Interviewer: Which surface does the binder cover? The target is a general stress protein from Paracoccus jeotgali, or possibly one domain of it: MTTDRKEEFYDRLKGIQAGMLQVGDRYLPMSPNLVEGDKTIWFITAKETPMAKEASKGTDARLVLSSEDKGLYADVSGHLSVSHDREKLDEVWNVVASSWFEDGKRDDDVLLVSYQPRSAEVWMSEGGTINFLYQMARAQITGKHPDLGSNFTLQF

The starting design is a 65-residue minibinder: RRRYEFKFYLRYKLKGKSKYREAEFVVYIETDDDNTSLTLILAVAEFQKRAKKFLKELKESEKKQ

Structure prediction before any mutation:
Amino acid sequence: MTTDRKEEFYDRLKGIQAGMLQVGDRYLPMSPNLVEGDKTIWFITAKETPMAKEASKGTDARLVLSSEDKGLYADVSGHLSVSHDREKLDEVWNVVASSWFEDGKRDDDVLLVSYQPRSAEVWMSEGGTINFLYQMARAQITGKHPDLGSNFTLQF
Amino acid sequence: RRRYEFKFYLRYKLKGKSKYREAEFVVYIETDDDNTSLTLILAVAEFQKRAKKFLKELKESEKKQ
């Protein structure tokens, strides 16, 4: 692959419905949201959740992506914090609302959470062509490296 | 060969209920690979497969109500 790997990472991320976001000592399934022209990964959560509590502290967190459909497997390191940018909340909410109608952003019951990636270890392939679990199982049995496509590190 | 145990938690809500429930998924990984990112991704992939099946079966059960 000779294309801008960072842009390809974000293109693949757009189609991922859930990643596993580190929140304290647990990993939670969260929907990453991207906005055109913005490299921050956005999350929306209710104010009284473990997600809200950890993000309010500002903390380093891992985001783990595993998508056979998009051919993207990644362990992302970055920083998690609450955003108080009301315009950004509206923008991110419009992305979310295009697939679902809810009243969640009309009052103070939701928080916008910012995830700033710093680096990632990435495996990338053509979507739908590699069965990750099969490849890992076969590698463990045979002692050979799994065929997961391109492996590389990203710096953001 | 190293052995890992991962505990994942899925919060879910039954149709017509306001209270969240929580399911625990324990994933065991045994691997010779020193790459900890790959081990974590593998554990997540196993969890996601099991969680997807759990949610599908829950949805099918709700169709009988």

Designer: It covers a face of the target's strands, including M20, Y27, V64, Y73 and W123, and a neighbouring helix bearing F132, L133 and M136. Charged target residues such as R26, D75 and E121 border this largely hydrophobic patch. The structures are computed rather than measured, and so is every effect, which comes from comparing predicted interfaces.

Interviewer: What does F8L+V44P+E46D do to the binder?

Designer: Predicted affinity decreases sharply, and the variant cannot be placed reliably. In the starting design, binder F8 lies against target M20 and Y27, V44 meets M20 and V64, and E46 has no lasting contact. Proline may disrupt the binder's helix, though the three changes cannot be separated here.

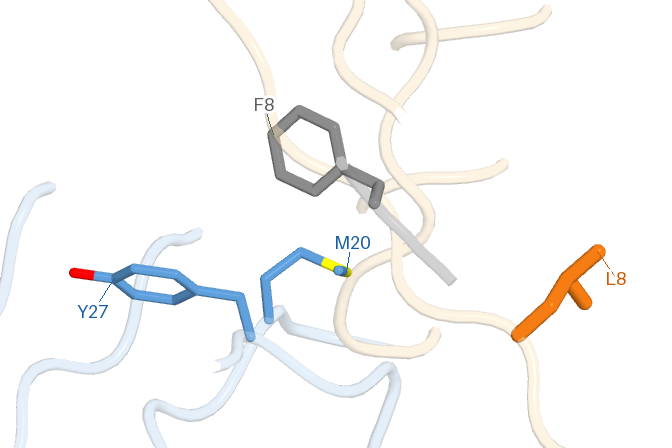
F8L laid onto the earlier design's pose near target M20 and Y27, with the old side chain gray, the new one orange and target residues blue. Dashes in these pictures mark polar contacts in a single prediction; some don't hold up in repeat predictions, and the text doesn't count them.

Interviewer: And I41V, in the binder's helix?

Designer: Computed binding is about the same, so the starting design remains the incumbent. Valine keeps isoleucine's contacts with target Y73, A74 and W123 and adds a backbone hydrogen bond to S66. Other contacts come and go, and the missing methyl group seems to cost little.

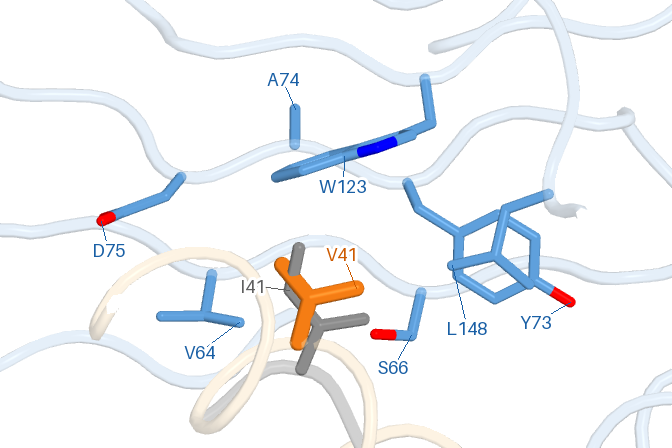
I41V with target V64, S66, Y73, A74 and W123.

Interviewer: How about I41M?

Designer: This variant is a much poorer predicted binder. Methionine retains target Y73, A74 and W123 and even reaches F132, so the contacts alone don't explain it. Perhaps a long, flexible chain fits less well than a compact, branched one.

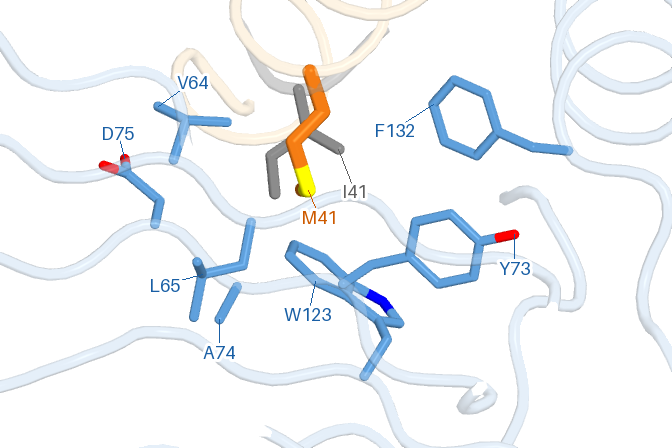
I41M with target Y73, A74, W123 and F132.

Interviewer: What happens with V44A, one helical turn along?

Designer: The modelled interaction gets stronger, and this becomes the incumbent. Valine rested on target M20 and V64, whereas alanine only grazes them and S66. Meanwhile binder F47 gains target P29, and binder Q48 reaches M20 and hydrogen bonds to the backbone of S66. The smaller side chain probably lets this stretch of helix settle closer.

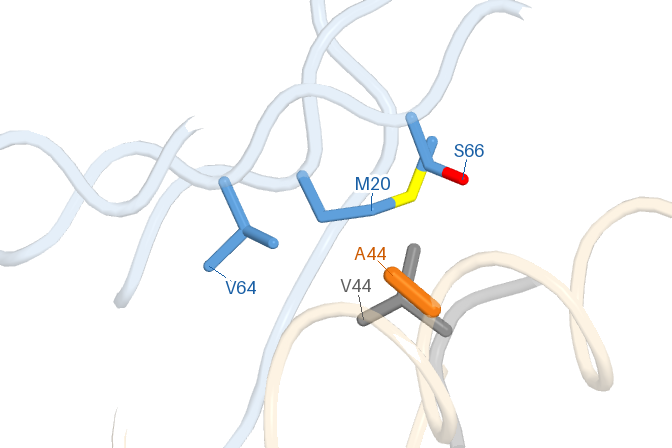
V44A with target M20, V64 and S66.

Interviewer: Where does Y9W+L38N+F47N land?

Designer: Far behind in the prediction. Tryptophan, in the binder's first strand, keeps target R26 and the backbone pairing with Y27, and adds L28 and P50. But N38 keeps only W123, losing P146, and N47 loses P29 and scarcely reaches M20. Putting polar side chains against hydrophobic surface is a plausible cause, although no change is isolated.

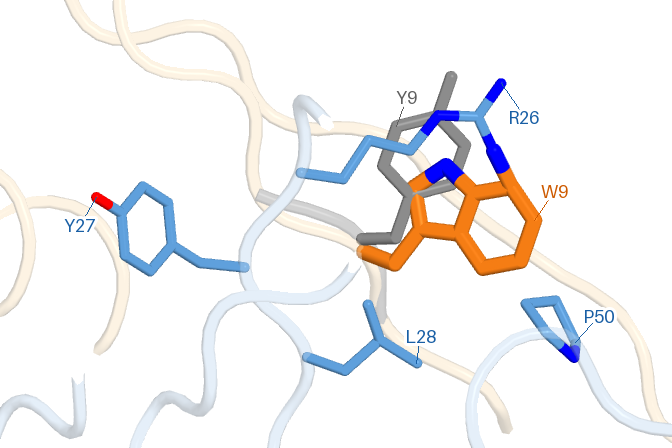
Y9W with target R26, Y27, L28 and P50.

Interviewer: What about Y9V+N35Y+I41A?

Designer: Computed binding goes down steeply, with no dependable arrangement of the complex. In the incumbent, binder Y9 lies along target R26, N35 brushes W123, and I41 sits against Y73, A74 and W123. Alanine could leave a hollow among those aromatic rings, but the other changes may contribute too.

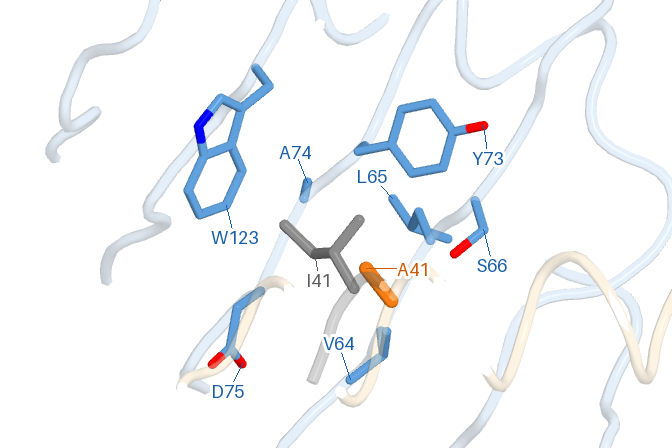
I41A with target V64, Y73, A74 and W123.

Interviewer: How does Y9F+D33E+L40M compare?

Designer: It is a better predicted binder, and all three changes carry forward. F9 preserves the contact with target R26 and the pairing with Y27, adding L28. Binder loop residue 33 gives up a hydrogen bond to target H145 and now skims M136. M40 keeps V64 but trades Y27 for R62. Elsewhere, binder F6 picks up Y27, I41 gains V64, and T31 hydrogen bonds to Q140. The credit belongs to the set.

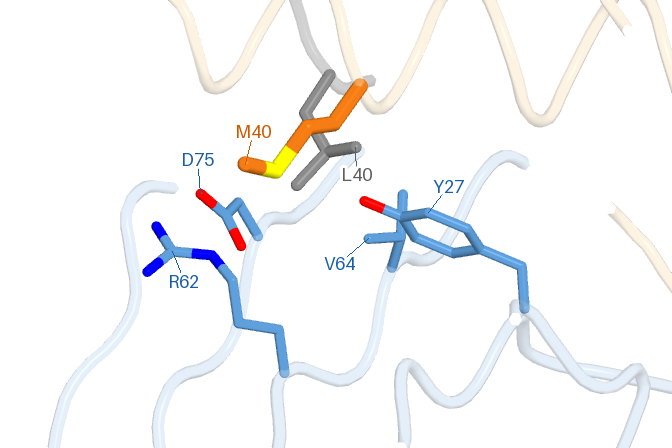
L40M with target Y27, R62, V64 and D75.

Interviewer: What is the result of E22F+E33H+L38N?

Designer: Predicted affinity decreases greatly. F22, in the binder's second strand, loses glutamate's faint contact with target R26, while H33 hydrogen bonds to the backbone of G143. N38 still touches W123 and adds M136, but binder N35 loses E121 and W123. Both variants containing L38N fall far behind, which suggests, without proving, that this position prefers a hydrophobic residue.

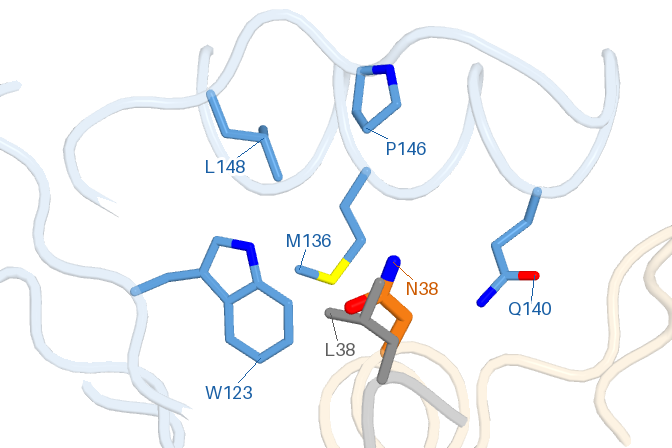
L38N with target W123, M136 and P146.

Interviewer: And R1A+T31I+L42A?

Designer: The modelled interaction gets much weaker. A1 drops arginine's marginal contact with target Q140, and I31 exchanges threonine's hydrogen bond to Q140 for contact with M136. A42 keeps F132 but no longer reaches M136. Binder F6 and N35 also lose their partners. Thinner coverage of the target's helix may matter, but the blame cannot be assigned.

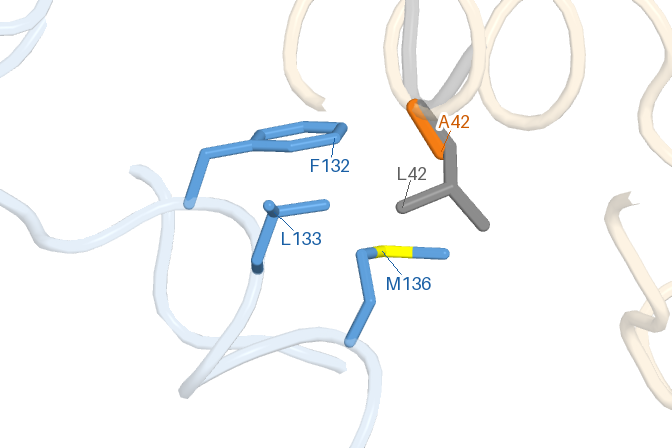
L42A with target F132, L133 and M136.

Interviewer: What does I41L give?

Designer: A large drop in computed binding. Leucine keeps target V64, Y73, W123 and F132 but loses A74, and binder F6, M40 and Q48 each lose an interaction. Leucine and isoleucine are isomers, so shape is the likely issue. Isoleucine and valine both branch at the beta carbon, next to the backbone, whereas leucine and methionine do not.

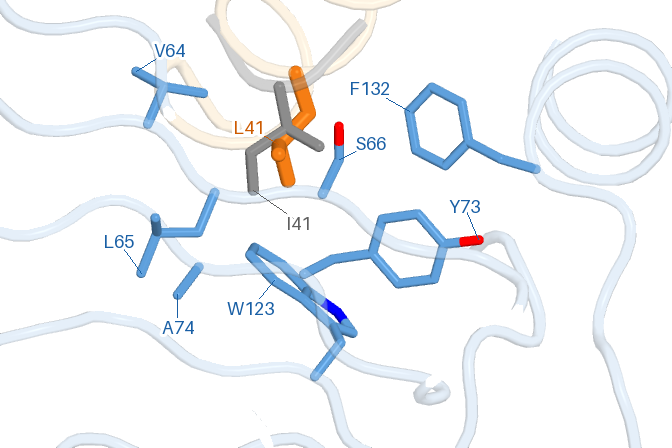
I41L with target V64, Y73, A74, W123 and F132.

Interviewer: How does E33N fare?

Designer: Predicted affinity is essentially unchanged, and the incumbent keeps E33. Glutamate only skims target M136, and asparagine only skims Q140. This loop position seems too loosely engaged for the swap to matter.

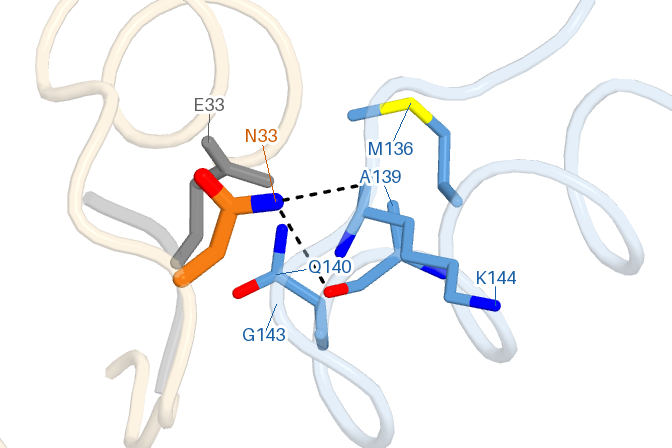
E33N with target M136, Q140 and G143.

Interviewer: What about F8L by itself?

Designer: It comes out behind in the prediction. Leucine still meets target M20 and Y27 and adds P29, but binder F47 and Q48 both lose M20. The phenylalanine ring may help organise the cluster around that methionine. This loss is milder than with F8L+V44P+E46D, hinting that the helix changes added harm there, though the parent designs differ.

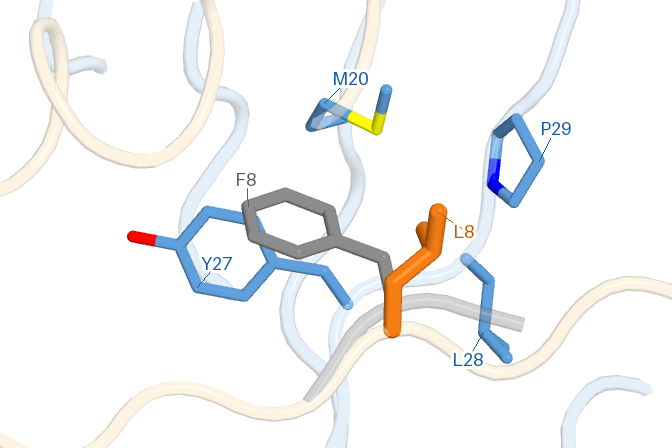
F8L with target M20, Y27 and P29.

Interviewer: And F6R, on the same strand?

Designer: Computed binding goes down a long way. Phenylalanine rests against target Y27, while arginine finds no stable partner. Binder N35 also loses E121 and W123, and I41 loses V64. The aromatic contact may help hold the wider interface in position.

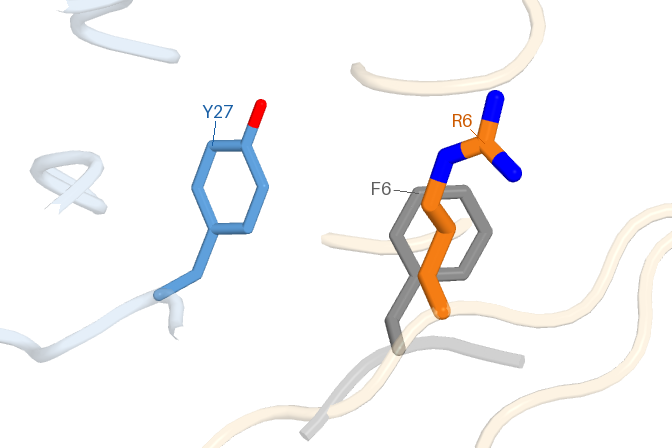
F6R with target Y27.

Interviewer: What comes of M40R?

Designer: Predicted affinity increases, making this the incumbent. Arginine keeps methionine's contacts with target R62 and V64 and adds a salt bridge to D75. Its long hydrocarbon stem can cover the valine while its tip reaches the acid, which apparently outweighs having the positive R62 nearby.

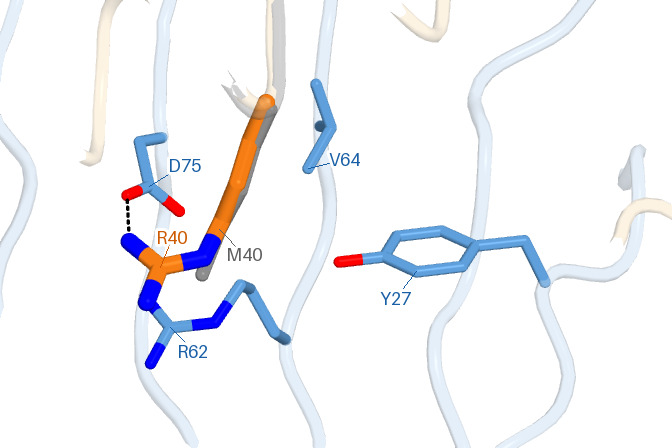
M40R with target R62, V64 and D75.

Interviewer: How does E30A+S37A+L42F turn out?

Designer: It comes out level in the prediction, so none of it is kept. Binder E30 only brushed target Q140, whereas A30 makes a backbone hydrogen bond to it. A37 stays against D75, E121 and W123 but loses serine's hydrogen bonds to the acids. F42 keeps M136 and trades F132 for L133. Each change may be tolerated, or gains may offset losses.

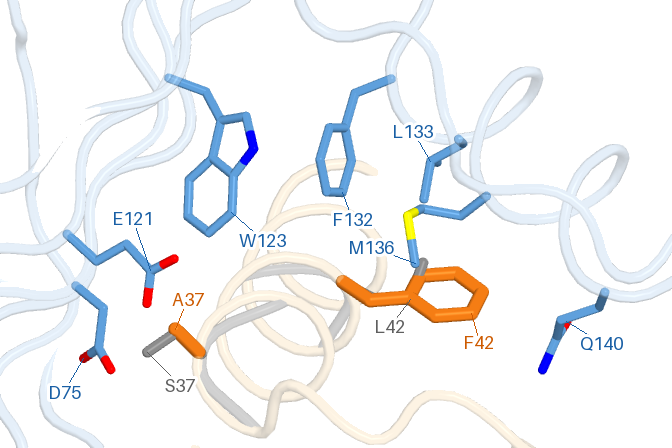
S37A and L42F with target D75, E121, W123, F132, L133 and M136.

Interviewer: What is the effect of R40F?

Designer: The modelled interaction gets weaker. Phenylalanine still touches target R62 and V64 and removes the like-charge pairing, but it cannot form the salt bridge to D75. As with methionine, hydrophobic contact alone seems worth less here than contact plus a charge pair.

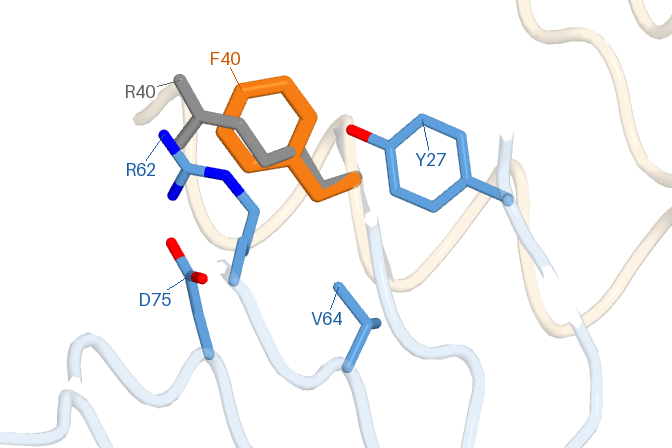
R40F with target R62, V64 and D75.

Interviewer: And E46P?

Designer: That makes a far poorer predicted binder, with no trustworthy placement on the target. Binder E46 lies against target L133 in the incumbent. Proline lacks the backbone hydrogen a helix needs for bonding, so distortion of the binder's helix probably matters more than that lost contact.

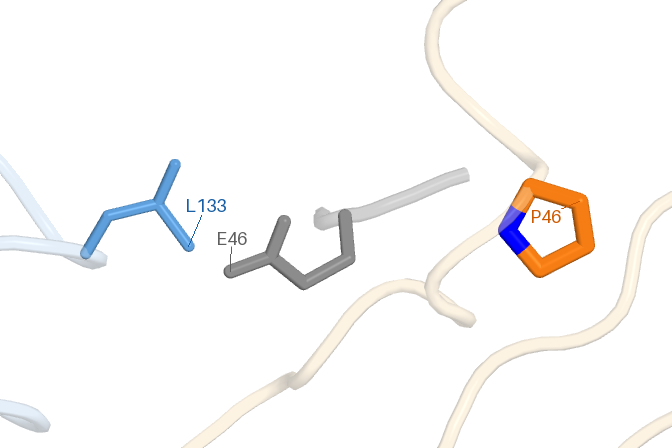
E46P laid onto the earlier design's pose, with target L133.

Interviewer: What does F8W do?

Designer: Predicted affinity decreases substantially. Tryptophan touches target M20 and Y27 just as phenylalanine does, so the contacts offer no explanation. Since leucine also falls behind, the site may suit phenylalanine's particular size and shape.

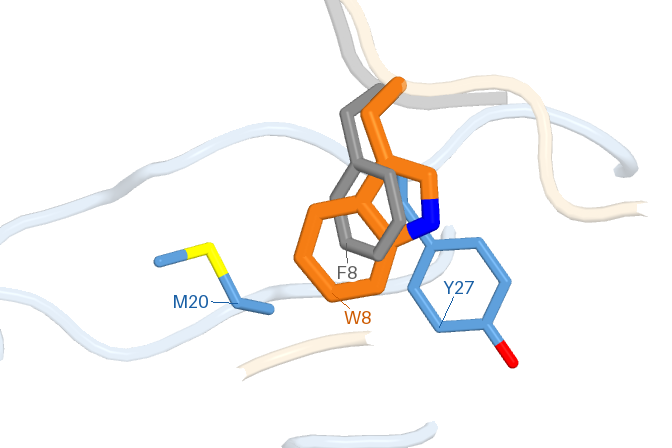
F8W with target M20 and Y27.

Interviewer: Which design is best overall?

Designer: The M40R variant, which differs from the start by Y9F+D33E+L40R+V44A. It comes out far ahead of the start in the prediction, and its interface is modelled with confidence. Its sequence is: RRRYEFKFFLRYKLKGKSKYREAEFVVYIETDEDNTSLTRILAAAEFQKRAKKFLKELKESEKKQ

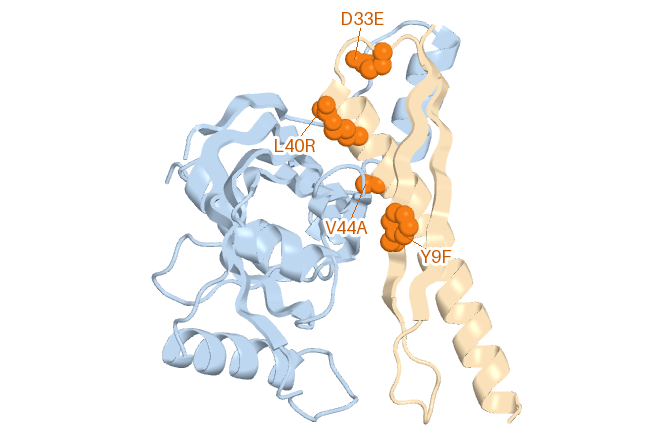
The whole final complex, with the target pale blue, the binder pale orange and side chains that differ from the start as orange spheres.

Interviewer: So what does this target want from a binder?

Designer: The predictions favor a strand and a helix working together. The binder's strand pairs with target Y27 through the backbones of K7 and F9, and phenylalanines at binder positions 6 and 8 cover Y27 and M20.

On the binder's helix, they favor a beta-branched hydrophobic residue at 41, against target Y73, A74 and W123. Position 40 does best with arginine, reaching target D75, and position 44 with a small alanine, which seems to let binder F47 and Q48 close around target M20. Hydrophobic side chains at binder 38, 42 and 47 also look useful, though that evidence comes only from combined changes. Binder position 33 accepts either glutamate or asparagine.

The predictions argue against proline within the helix, arginine at 6, leucine or tryptophan at 8, and leucine or methionine at 41. Touching more target residues is no guarantee of better predicted binding, and the shape of each side chain appears to count for more.